Biochemist: The target is a type II toxin-antitoxin system HicB family antitoxin from an unclassified member of Caudoviricetes, and the binder is an antibody Fv.
Target sequence: MKDSYSTIEVEVLLNEKLQYMGVFGSIRWSEADSCWHGKILGTKHLITYEGDSFEELKRSFKEVVEFTLDRYS
Starting Fv, heavy and light chains: VH: QVQLQQSGPELVKPGASVKMSCKASGYTLAFYPIGWVKQRTGQGLEWIGEILPELEGSYYNEKFKDKATLTADKSSNTAYMQLSSLTSEDSAVYFCARMNISTLGPFEYWGQGTTVTVSS VL: DIELTQSPASLSASVGETVTITCRASGNIDDRLAWYQQKQGKSPQLLVYKASRLRDGVPSRFSGSGSGTQYSLKINSLQPEDFGSYYCQHLPTSEDWTFGGGTKLEIK

The two are predicted to dock like this:
């Protein structure tokens, strides 16, 4: 499964959440830091991601999801 | 405030096993992966593997999969590494270190190291 | 697996000088690289993650840069406390993690 992630993209859902490989994440903008940020939903862990642009936010979300799935599932 | 306190030095014979501990304070062990790193005297760093205690998931360097066993006790906030079938090549300092998934895993906080000496 | 080659293996420099340590990967590592400092007899300490992100509390005279297969750690205006060894580390999501061989920095 090492290369299967390279062709699957992050979805932006109608309820303004991210989805990738069955994992959901929030989308928030921080005025104070002038950046996007979010956290993984549906878990007790605090796993966060951020980006200076929306595309960077999606990339960061994808990265933390892939890290978690590849190493701990 | 985050601290990882490792158990004391070990002098052991070839062929034996040793189990060392890494007690966490200032945070809840279960929610962060703990990695382990080997360093022989005057040598560089080698990654051994890590464990994420809440999920009971672990990932081993292929080189160490038959040498090291990683466990954790969430109730005592302590991670453990056992090394088996010791040889002189296992004489080293062993570090535990806390990782963070949000930063993709680098070792943020380190224990002070446990020295293992395998006598001939 | 990806191999990391650090250079130089050792170097000496004076307080106030600027030095650069390099880490070359045998293939693209997509900025999944960290830098550590280890002072003699101590545990390593994280300086940089994701190639260029400075850990909170690390002095701004440290910086990481690079992309693809070529990465660098730069230390501006060396201080006496910067003496020690420096290691890069590749942190892929689905493979073993590896450290570079290290660079020993001696202050003249």
């Amino acid at each position: 499964m090492k290369d299967s992630y390279s062709t699957i993209e992050v979805e932006v859902l109608l309820n303004e959440k991210l989805q990738y490989m069955g994992v959901f994440g929030s989308i928030r903008w921080s005025e104070a830091d002038s950046c996007w940020h979010g956290k993984i939903l549906g878990t007790k862990h605090l796993i966060t991601y951020e980006g200076d642009s929306f595309e960077e936010l999606k990339r960061s979300f994808k990265e933390v999801v892939e890290f978690t799935l590849d190493r701990y599932s | 405030q985050v601290q990882l306190q490792q158990s004391g030095p070990e002098l052991v014979k070839p062929g034996a096993s040793v189990k060392m501990s890494c007690k966490a304070s200032g945070y809840t062990l279960a929610f962060y992966p703990i990695g382990w790193v080997k360093q022989r005297t005057g040598q560089g760093l080698e990654w051994i593997g890590e464990i994420l205690p809440e999920l009971e998931g672990s990932y081993y360097n292929e080189k160490f999969k038959d040498k090291a066993t990683l466990t954790a006790d969430k109730s005592s906030n302590t991670a453990y590494m056992q090394l088996s079938s010791l040889t002189s090549e296992d004489s080293a300092v062993y570090f535990c270190a806390r990782m963070n998934i949000s930063t993709l895993g680098p070792f943020e906080y380190w224990g002070q190291g446990t020295t293992v000496t395998v006598s001939s | 697996d990806i191999e990391l080659t650090q250079s130089p293996a050792s170097l000496s420099a004076s307080v106030g000088e600027t030095v650069t340590i390099t880490c070359r990967a045998s293939g693209n590592i997509d900025d999944r690289l960290a830098w550590y400092q280890q002072k003699q007899g101590k545990s390593p300490q994280l300086l940089v993650y994701k190639a260029s992100r400075l850990r909170d509390g690390v002095p701004s005279r440290f910086s990481g840069s690079g992309s693809g297969t070529q990465y660098s750690l730069k230390i501006n205006s060396l201080q006496p406390e910067d003496f020690g060894s420096y290691y890069c580390q590749h942190l892929p999501t689905s493979e073993d993690w590896t450290f570079g061989g290290g660079t020993k920095l001696e202050i003249k």
Both the complexes and the binding outcomes we discuss are computed predictions, not measurements.

Biochemist: Counting residues sequentially along each chain, take L104 in CDR-H3. Suppose someone swapped in H:L104→Q. Would that be an upgrade for binding?

Structural biologist: No, a predicted downgrade, and a plain one. In the starting design, H:L104 sits against target E63, V64 and F67. With Q104 the model doesn't settle on a placement it can trust, so there are no new contacts to read. My inference is that a polar amide is a poor replacement for a greasy side chain beside V64 and F67. The starting design remains the baseline.

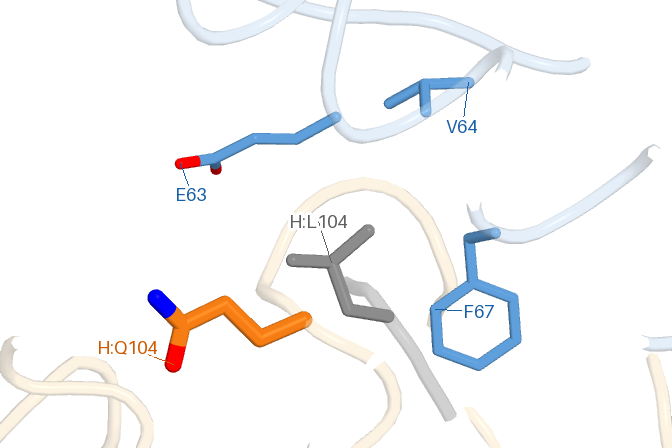
Close-up of H:L104→Q with target residues E63, V64 and F67; the old side chain is gray, the new one orange and the target's residues blue. Only one of the repeated predictions is pictured each time, with dashes for its possible hydrogen bonds; only those that persist from model to model count as bonds in the text.

Biochemist: Now CDR-H1, where F31 lies against target H45. Is the H:F31→E variant predicted to be the better binder here?

Structural biologist: Yes, predicted far better. The ring's contact with H45 goes, and E31 instead pairs backbone to backbone with target L46. Nearby, H:Y32 now touches L46 and H:E54 reaches K44, while H:P33 loses Y72. An acid may simply suit a neighborhood containing the basic K44, but no salt bridge from E31 is modeled, so the contacts don't fully explain so large a gain. This variant becomes the baseline.

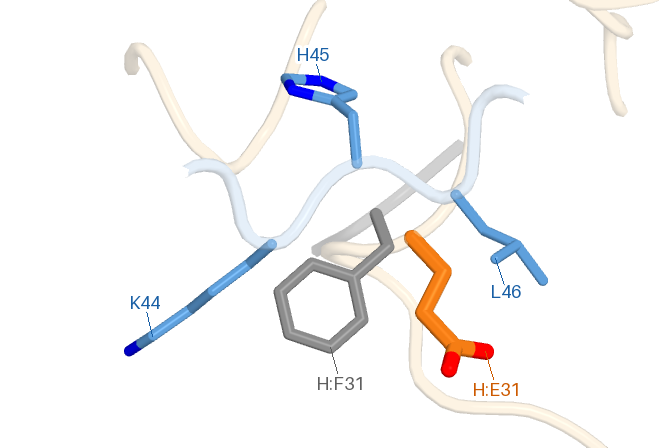
Close-up of H:F31→E, with the old binder laid onto the new pose, and target residues K44, H45 and L46.

Biochemist: Over to the light chain. W97 in CDR-L3 rests on target F67 and R71. How would binding to the target shift if the binder took on L:W97→F?

Structural biologist: It would probably strengthen, by a clear margin. F97 keeps both contacts with a smaller aromatic ring. Around it, L:T93 gains contact with E66 and a backbone hydrogen bond to R71, and H:P33 is back against Y72. There are losses too: the L46 contacts of H:E31 and H:Y32, and a salt bridge from L:K50 to E63. I'd infer that an aromatic is useful here but tryptophan's extra bulk is not. The baseline now carries both H:F31→E and L:W97→F.

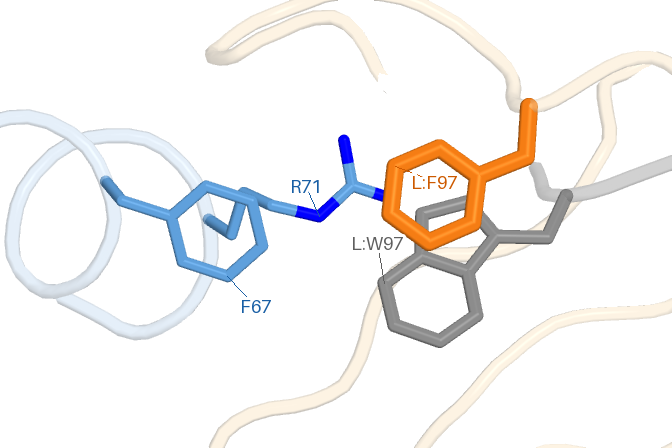
Close-up of L:W97→F with target residues F67 and R71.

Biochemist: M99 in CDR-H3 has only a glancing contact with target Y72. Is H:M99→L a gain-of-affinity substitution?

Structural biologist: No, predicted affinity is about unchanged. L99 makes the same slight contact with Y72. Both side chains are hydrophobic and similar in size, which probably explains why so little happens. The baseline stays as it was.

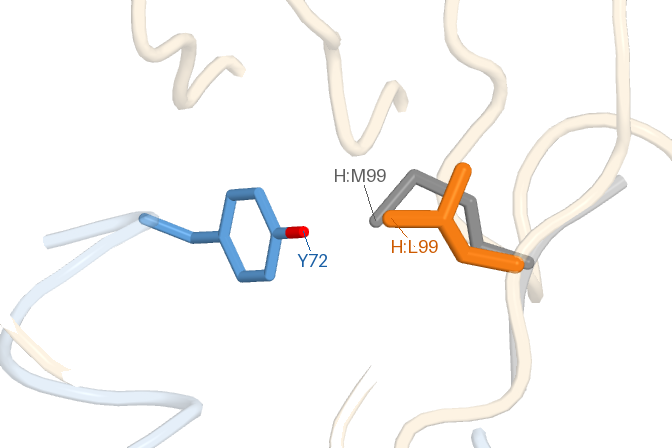
Close-up of H:M99→L with target residue Y72.

Biochemist: Back in CDR-H1, Y32 just grazes target L46. Suppose someone swapped in H:Y32→F. Would that be an upgrade for binding?

Structural biologist: No, the prediction is more of a wash. F32 settles more firmly against L46, and H:A30 picks up a backbone hydrogen bond to H45, yet neither registers as a benefit. The swap removes only a hydroxyl, so I'd infer that this hydroxyl contributes little. The baseline is unchanged.

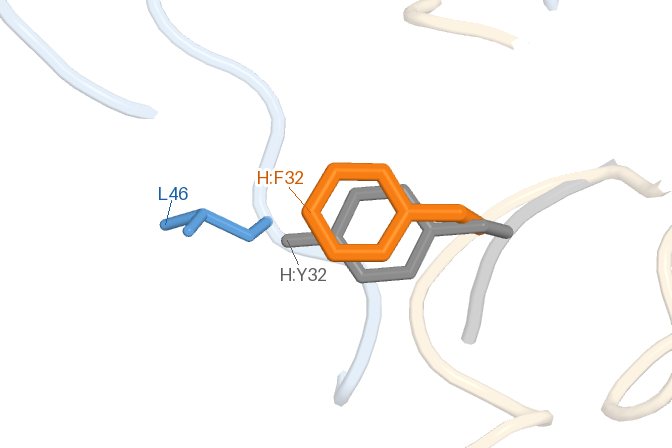
Close-up of H:Y32→F with target residue L46.

Biochemist: In CDR-H2, L52 sits against target H45 and Y72. Is the H:L52→D variant predicted to be the better binder here?

Structural biologist: No, predicted far worse. The modeled placement of D52 is too uncertain to assign it any contacts. The likely reason is that a short, charged acid can't replace leucine's hydrophobic contact with the Y72 ring. We keep the baseline.

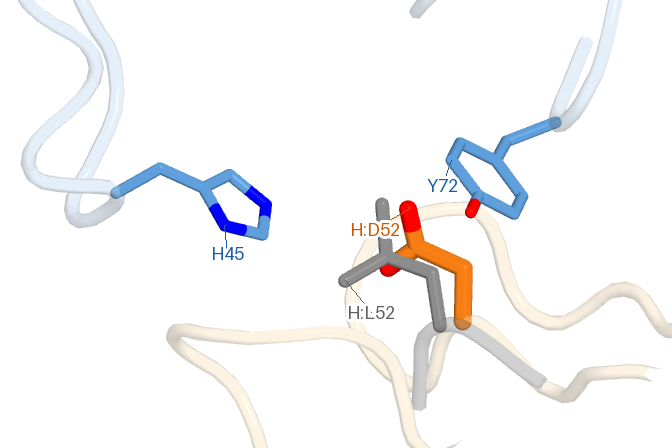
Close-up of H:L52→D, with the variant laid onto the earlier design's pose, and target residues H45 and Y72.

Biochemist: S102 in CDR-H3 hydrogen-bonds to target T48, both to its backbone and to its side chain. How would binding to the target shift if the binder took on H:S102→V?

Structural biologist: It would likely weaken, and by a lot. V102 still touches T48, but both hydrogen bonds are gone. Valine's side chain has no polar group to make them, and that loss is the probable cause. The baseline keeps its serine.

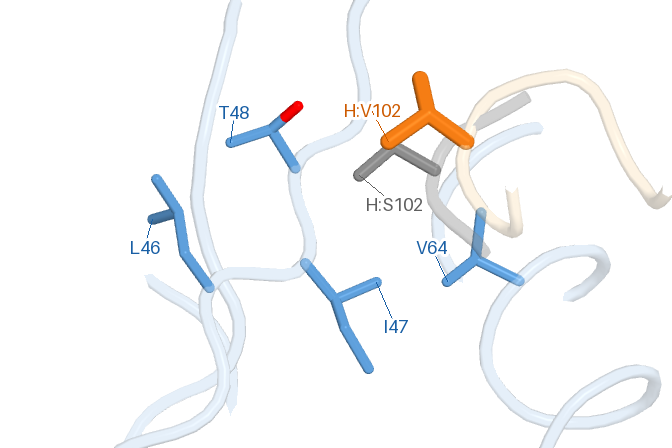
Close-up of H:S102→V with target residues L46, I47, T48 and V64.

Biochemist: T93 in CDR-L3 touches target E66 and D70, and its backbone hydrogen-bonds to R71. Is L:T93→V a gain-of-affinity substitution?

Structural biologist: No, it is predicted to reduce affinity, plainly though not drastically. V93 keeps E66 and adds F67, but loses D70 and the backbone bond to R71. A new salt bridge from L:R32 to E63 doesn't make up for it. I'd infer that a purely hydrophobic side chain is less at home beside the two acids, E66 and D70. The baseline holds.

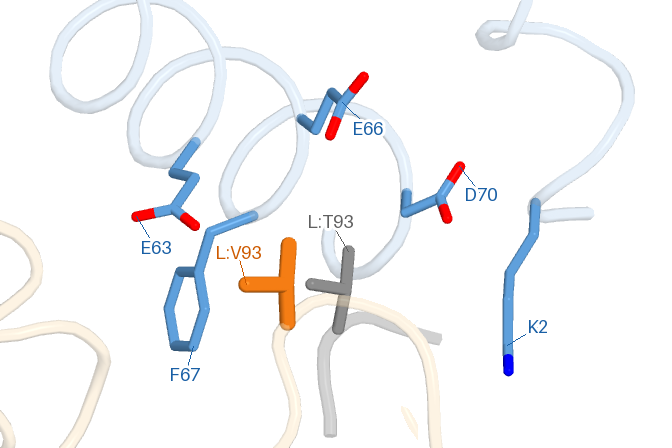
Close-up of L:T93→V with target residues K2, E63, E66, F67 and D70.

Biochemist: Two positions along, E95 uses its backbone to hydrogen-bond target R71. Suppose someone swapped in L:E95→G. Would that be an upgrade for binding?

Structural biologist: No, more of a wash by prediction. G95 makes the same backbone bond to R71, which fits an acidic side chain that wasn't contributing much. The variant also loses the L:T93 backbone bond to R71 at no evident cost, so that bond alone may not account for the T93→V result. The baseline is kept.

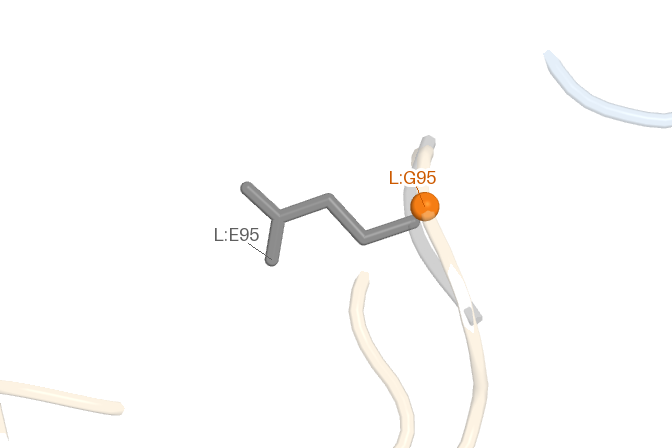
Close-up of L:E95→G; no target residue is close enough to be drawn.

Biochemist: G105 in CDR-H3 comes only marginally near target F67. Is the H:G105→L variant predicted to be the better binder here?

Structural biologist: No, predicted far worse, even though L105 touches F67, R71 and Y72. Those new contacts come as others go: H:P33 loses Y72 and H:I101 loses F67. My inference is that there is little room for a side chain here, so added bulk disturbs its neighbors. The glycine stays in the baseline.

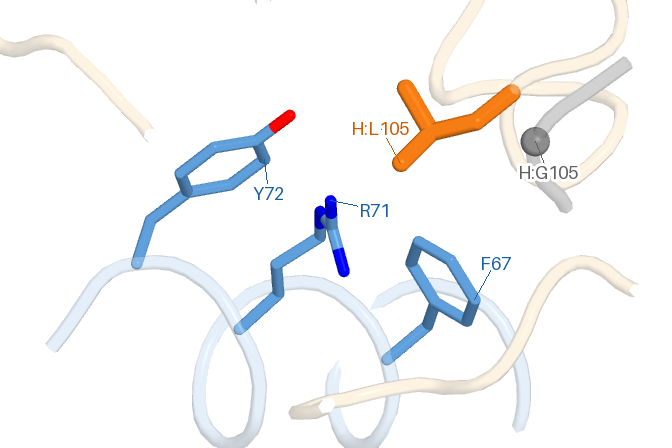
Close-up of H:G105→L with target residues F67, R71 and Y72.

Biochemist: Light-chain position 97 again, where the baseline's phenylalanine touches target F67 and R71. How would binding to the target shift if the binder took on L:F97→L?

Structural biologist: It would likely weaken, to a plain degree. L97 holds R71 but lets go of F67, and L:T93 loses E66. On the heavy chain, A30 gains a backbone bond to H45, while E31 and Y32 regain L46, but the prediction still falls. Leucine has no aromatic ring to set against F67, which may be what's missed. F97 stays in the baseline.

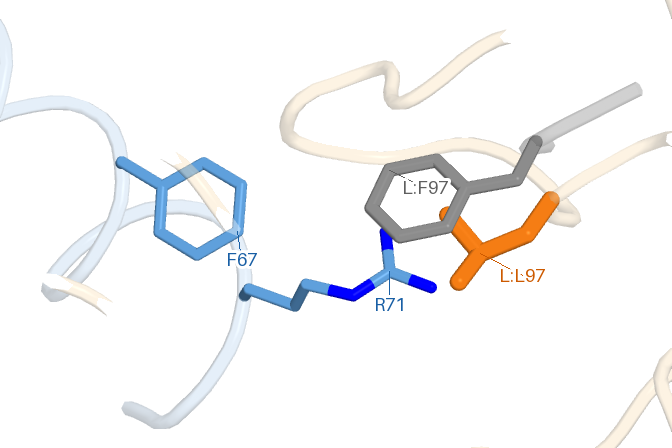
Close-up of L:F97→L with target residues F67 and R71.

Biochemist: And a charged residue at the CDR-H3 glycine? Is H:G105→R a gain-of-affinity substitution?

Structural biologist: No, it is predicted to reduce affinity severely. The model gives no dependable position for R105, so its contacts can't be listed. As with leucine, the swap puts a large side chain where there was none, and size is the likeliest objection. The baseline is untouched.

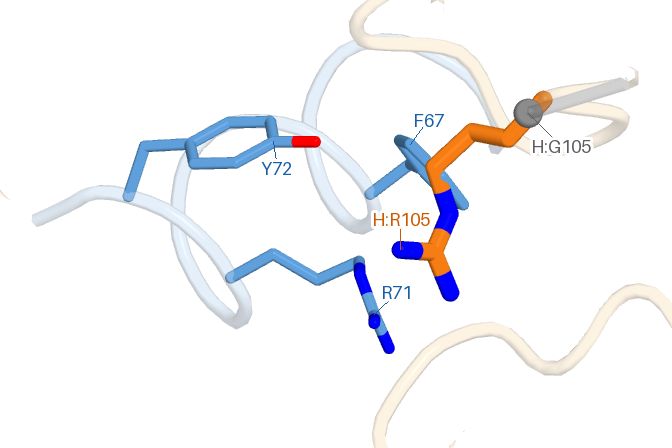
Close-up of H:G105→R, with the variant laid onto the earlier design's pose, and target residues F67, R71 and Y72.

Biochemist: What about keeping the ring at light-chain 97 but adding a hydroxyl? Suppose someone swapped in L:F97→Y. Would that be an upgrade for binding?

Structural biologist: No, a large predicted downgrade. Y97 gains a hydrogen bond to R71 and still touches it, but loses F67, just as leucine did. L:T93 also gives up E66, and the same heavy-chain contacts with H45 and L46 appear without rescuing it. I'd infer that the added polar group fits poorly beside F67. The baseline stands.

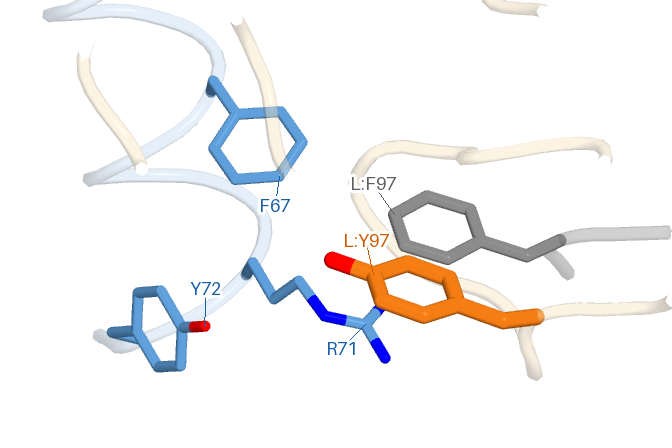
Close-up of L:F97→Y with target residues F67, R71 and Y72.

Biochemist: Returning to M99 and its slight contact with target Y72: is the H:M99→W variant predicted to be the better binder here?

Structural biologist: No, predicted far worse. W99 has no reliably modeled position, so the contacts offer no direct explanation. Leucine was tolerated here and is close to methionine in size; tryptophan is much larger, so bulk is the reasonable suspect. We stay with the baseline.

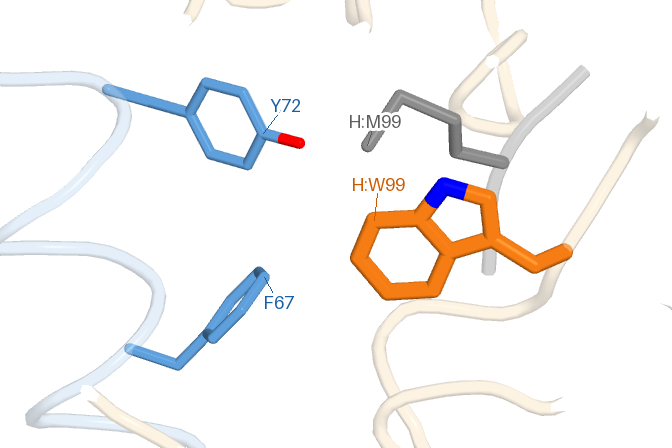
Close-up of H:M99→W with target residues F67 and Y72.

Biochemist: At H:L104, beside target E63, V64 and F67, consider a hydrophobic replacement. How would binding to the target shift if the binder took on H:L104→V?

Structural biologist: It would likely weaken, and heavily. V104 keeps E63 and F67 but loses V64. L:T93 loses D70 and its backbone bond to R71, while L:R32 gains a salt bridge with E63. Valine is shorter than leucine and branches right next to the backbone, so shape may matter here as well as greasiness. Leucine remains in the baseline.

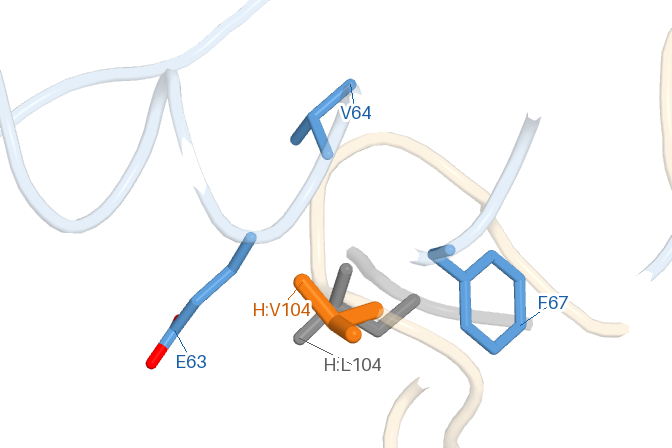
Close-up of H:L104→V with target residues E63, V64 and F67.

Biochemist: G57 in CDR-H2 is another glycine with only a faint contact, to target Y72. Is H:G57→E a gain-of-affinity substitution?

Structural biologist: No, the prediction is a large loss of affinity. E57 can't be placed with confidence, so no contacts explain the drop directly. Swapping the smallest residue for a long, charged one beside an aromatic ring is a plausible cause. The baseline doesn't change.

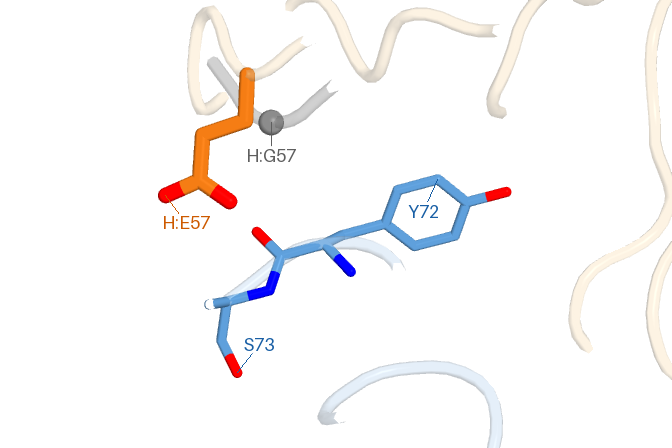
Close-up of H:G57→E, with the variant laid onto the earlier design's pose, and target residues Y72 and S73.

Biochemist: Isoleucine has the same number of carbons as leucine. Suppose someone swapped in H:L104→I. Would that be an upgrade for binding?

Structural biologist: No, a large predicted downgrade. I104 touches the same three target residues, E63, V64 and F67, so its own contacts don't explain the drop. Elsewhere, L:P92 and L:T93 lose backbone bonds to R71 and L:T93 loses D70, while L:R32 gains E63. Isoleucine shares valine's branch next to the backbone, which again hints at shape. The baseline is retained.

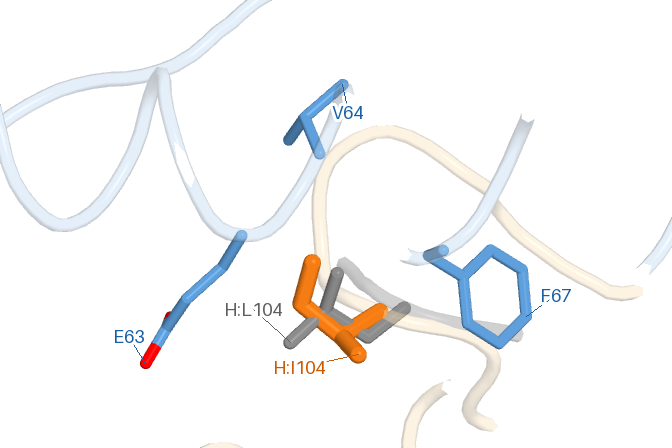
Close-up of H:L104→I with target residues E63, V64 and F67.

Biochemist: So which design comes out on top?

Structural biologist: The baseline carrying H:F31→E and L:W97→F, predicted to bind far better than the starting Fv, with moderate confidence in its modeled interface.
Best design, heavy and light chains: VH: QVQLQQSGPELVKPGASVKMSCKASGYTLAEYPIGWVKQRTGQGLEWIGEILPELEGSYYNEKFKDKATLTADKSSNTAYMQLSSLTSEDSAVYFCARMNISTLGPFEYWGQGTTVTVSS VL: DIELTQSPASLSASVGETVTITCRASGNIDDRLAWYQQKQGKSPQLLVYKASRLRDGVPSRFSGSGSGTQYSLKINSLQPEDFGSYYCQHLPTSEDFTFGGGTKLEIK

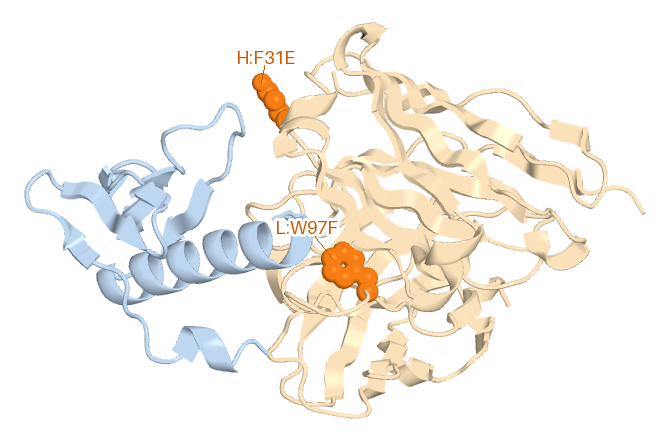
The whole final complex, with the target pale blue, the binder pale orange and the side chains that differ from the start as orange spheres.

Biochemist: What does this target want from a binder?

Structural biologist: The predictions favor hydrophobic side chains of the right shape against its helical face. At H:104 that means leucine: glutamine, valine and isoleucine all lose out. H:L52 belongs against H45 and Y72, and an acid there is predicted to be costly. At L:97, phenylalanine does best beside F67 and R71, ahead of tryptophan, leucine and tyrosine.

Biochemist: And the polar positions?

Structural biologist: H:S102 should keep a side chain that can hydrogen-bond to T48. L:T93 is favored over valine near E66 and D70. Glutamate at H:31 brings a large predicted gain near K44, H45 and L46, though the reason is uncertain and no other replacement was tried. H:E50 also makes a salt bridge with R71 and a hydrogen bond to Y72, so it looks worth keeping, though it was never varied.

Biochemist: Where is there freedom, and what should be avoided?

Structural biologist: H:Y32→F, H:M99→L and L:E95→G are all predicted to be neutral, so those positions tolerate at least those changes. Avoid large side chains at H:G105 and H:M99, and a long acid at H:G57. And don't judge a swap by added contacts alone: H:G105→L gains several and is still predicted to bind far worse.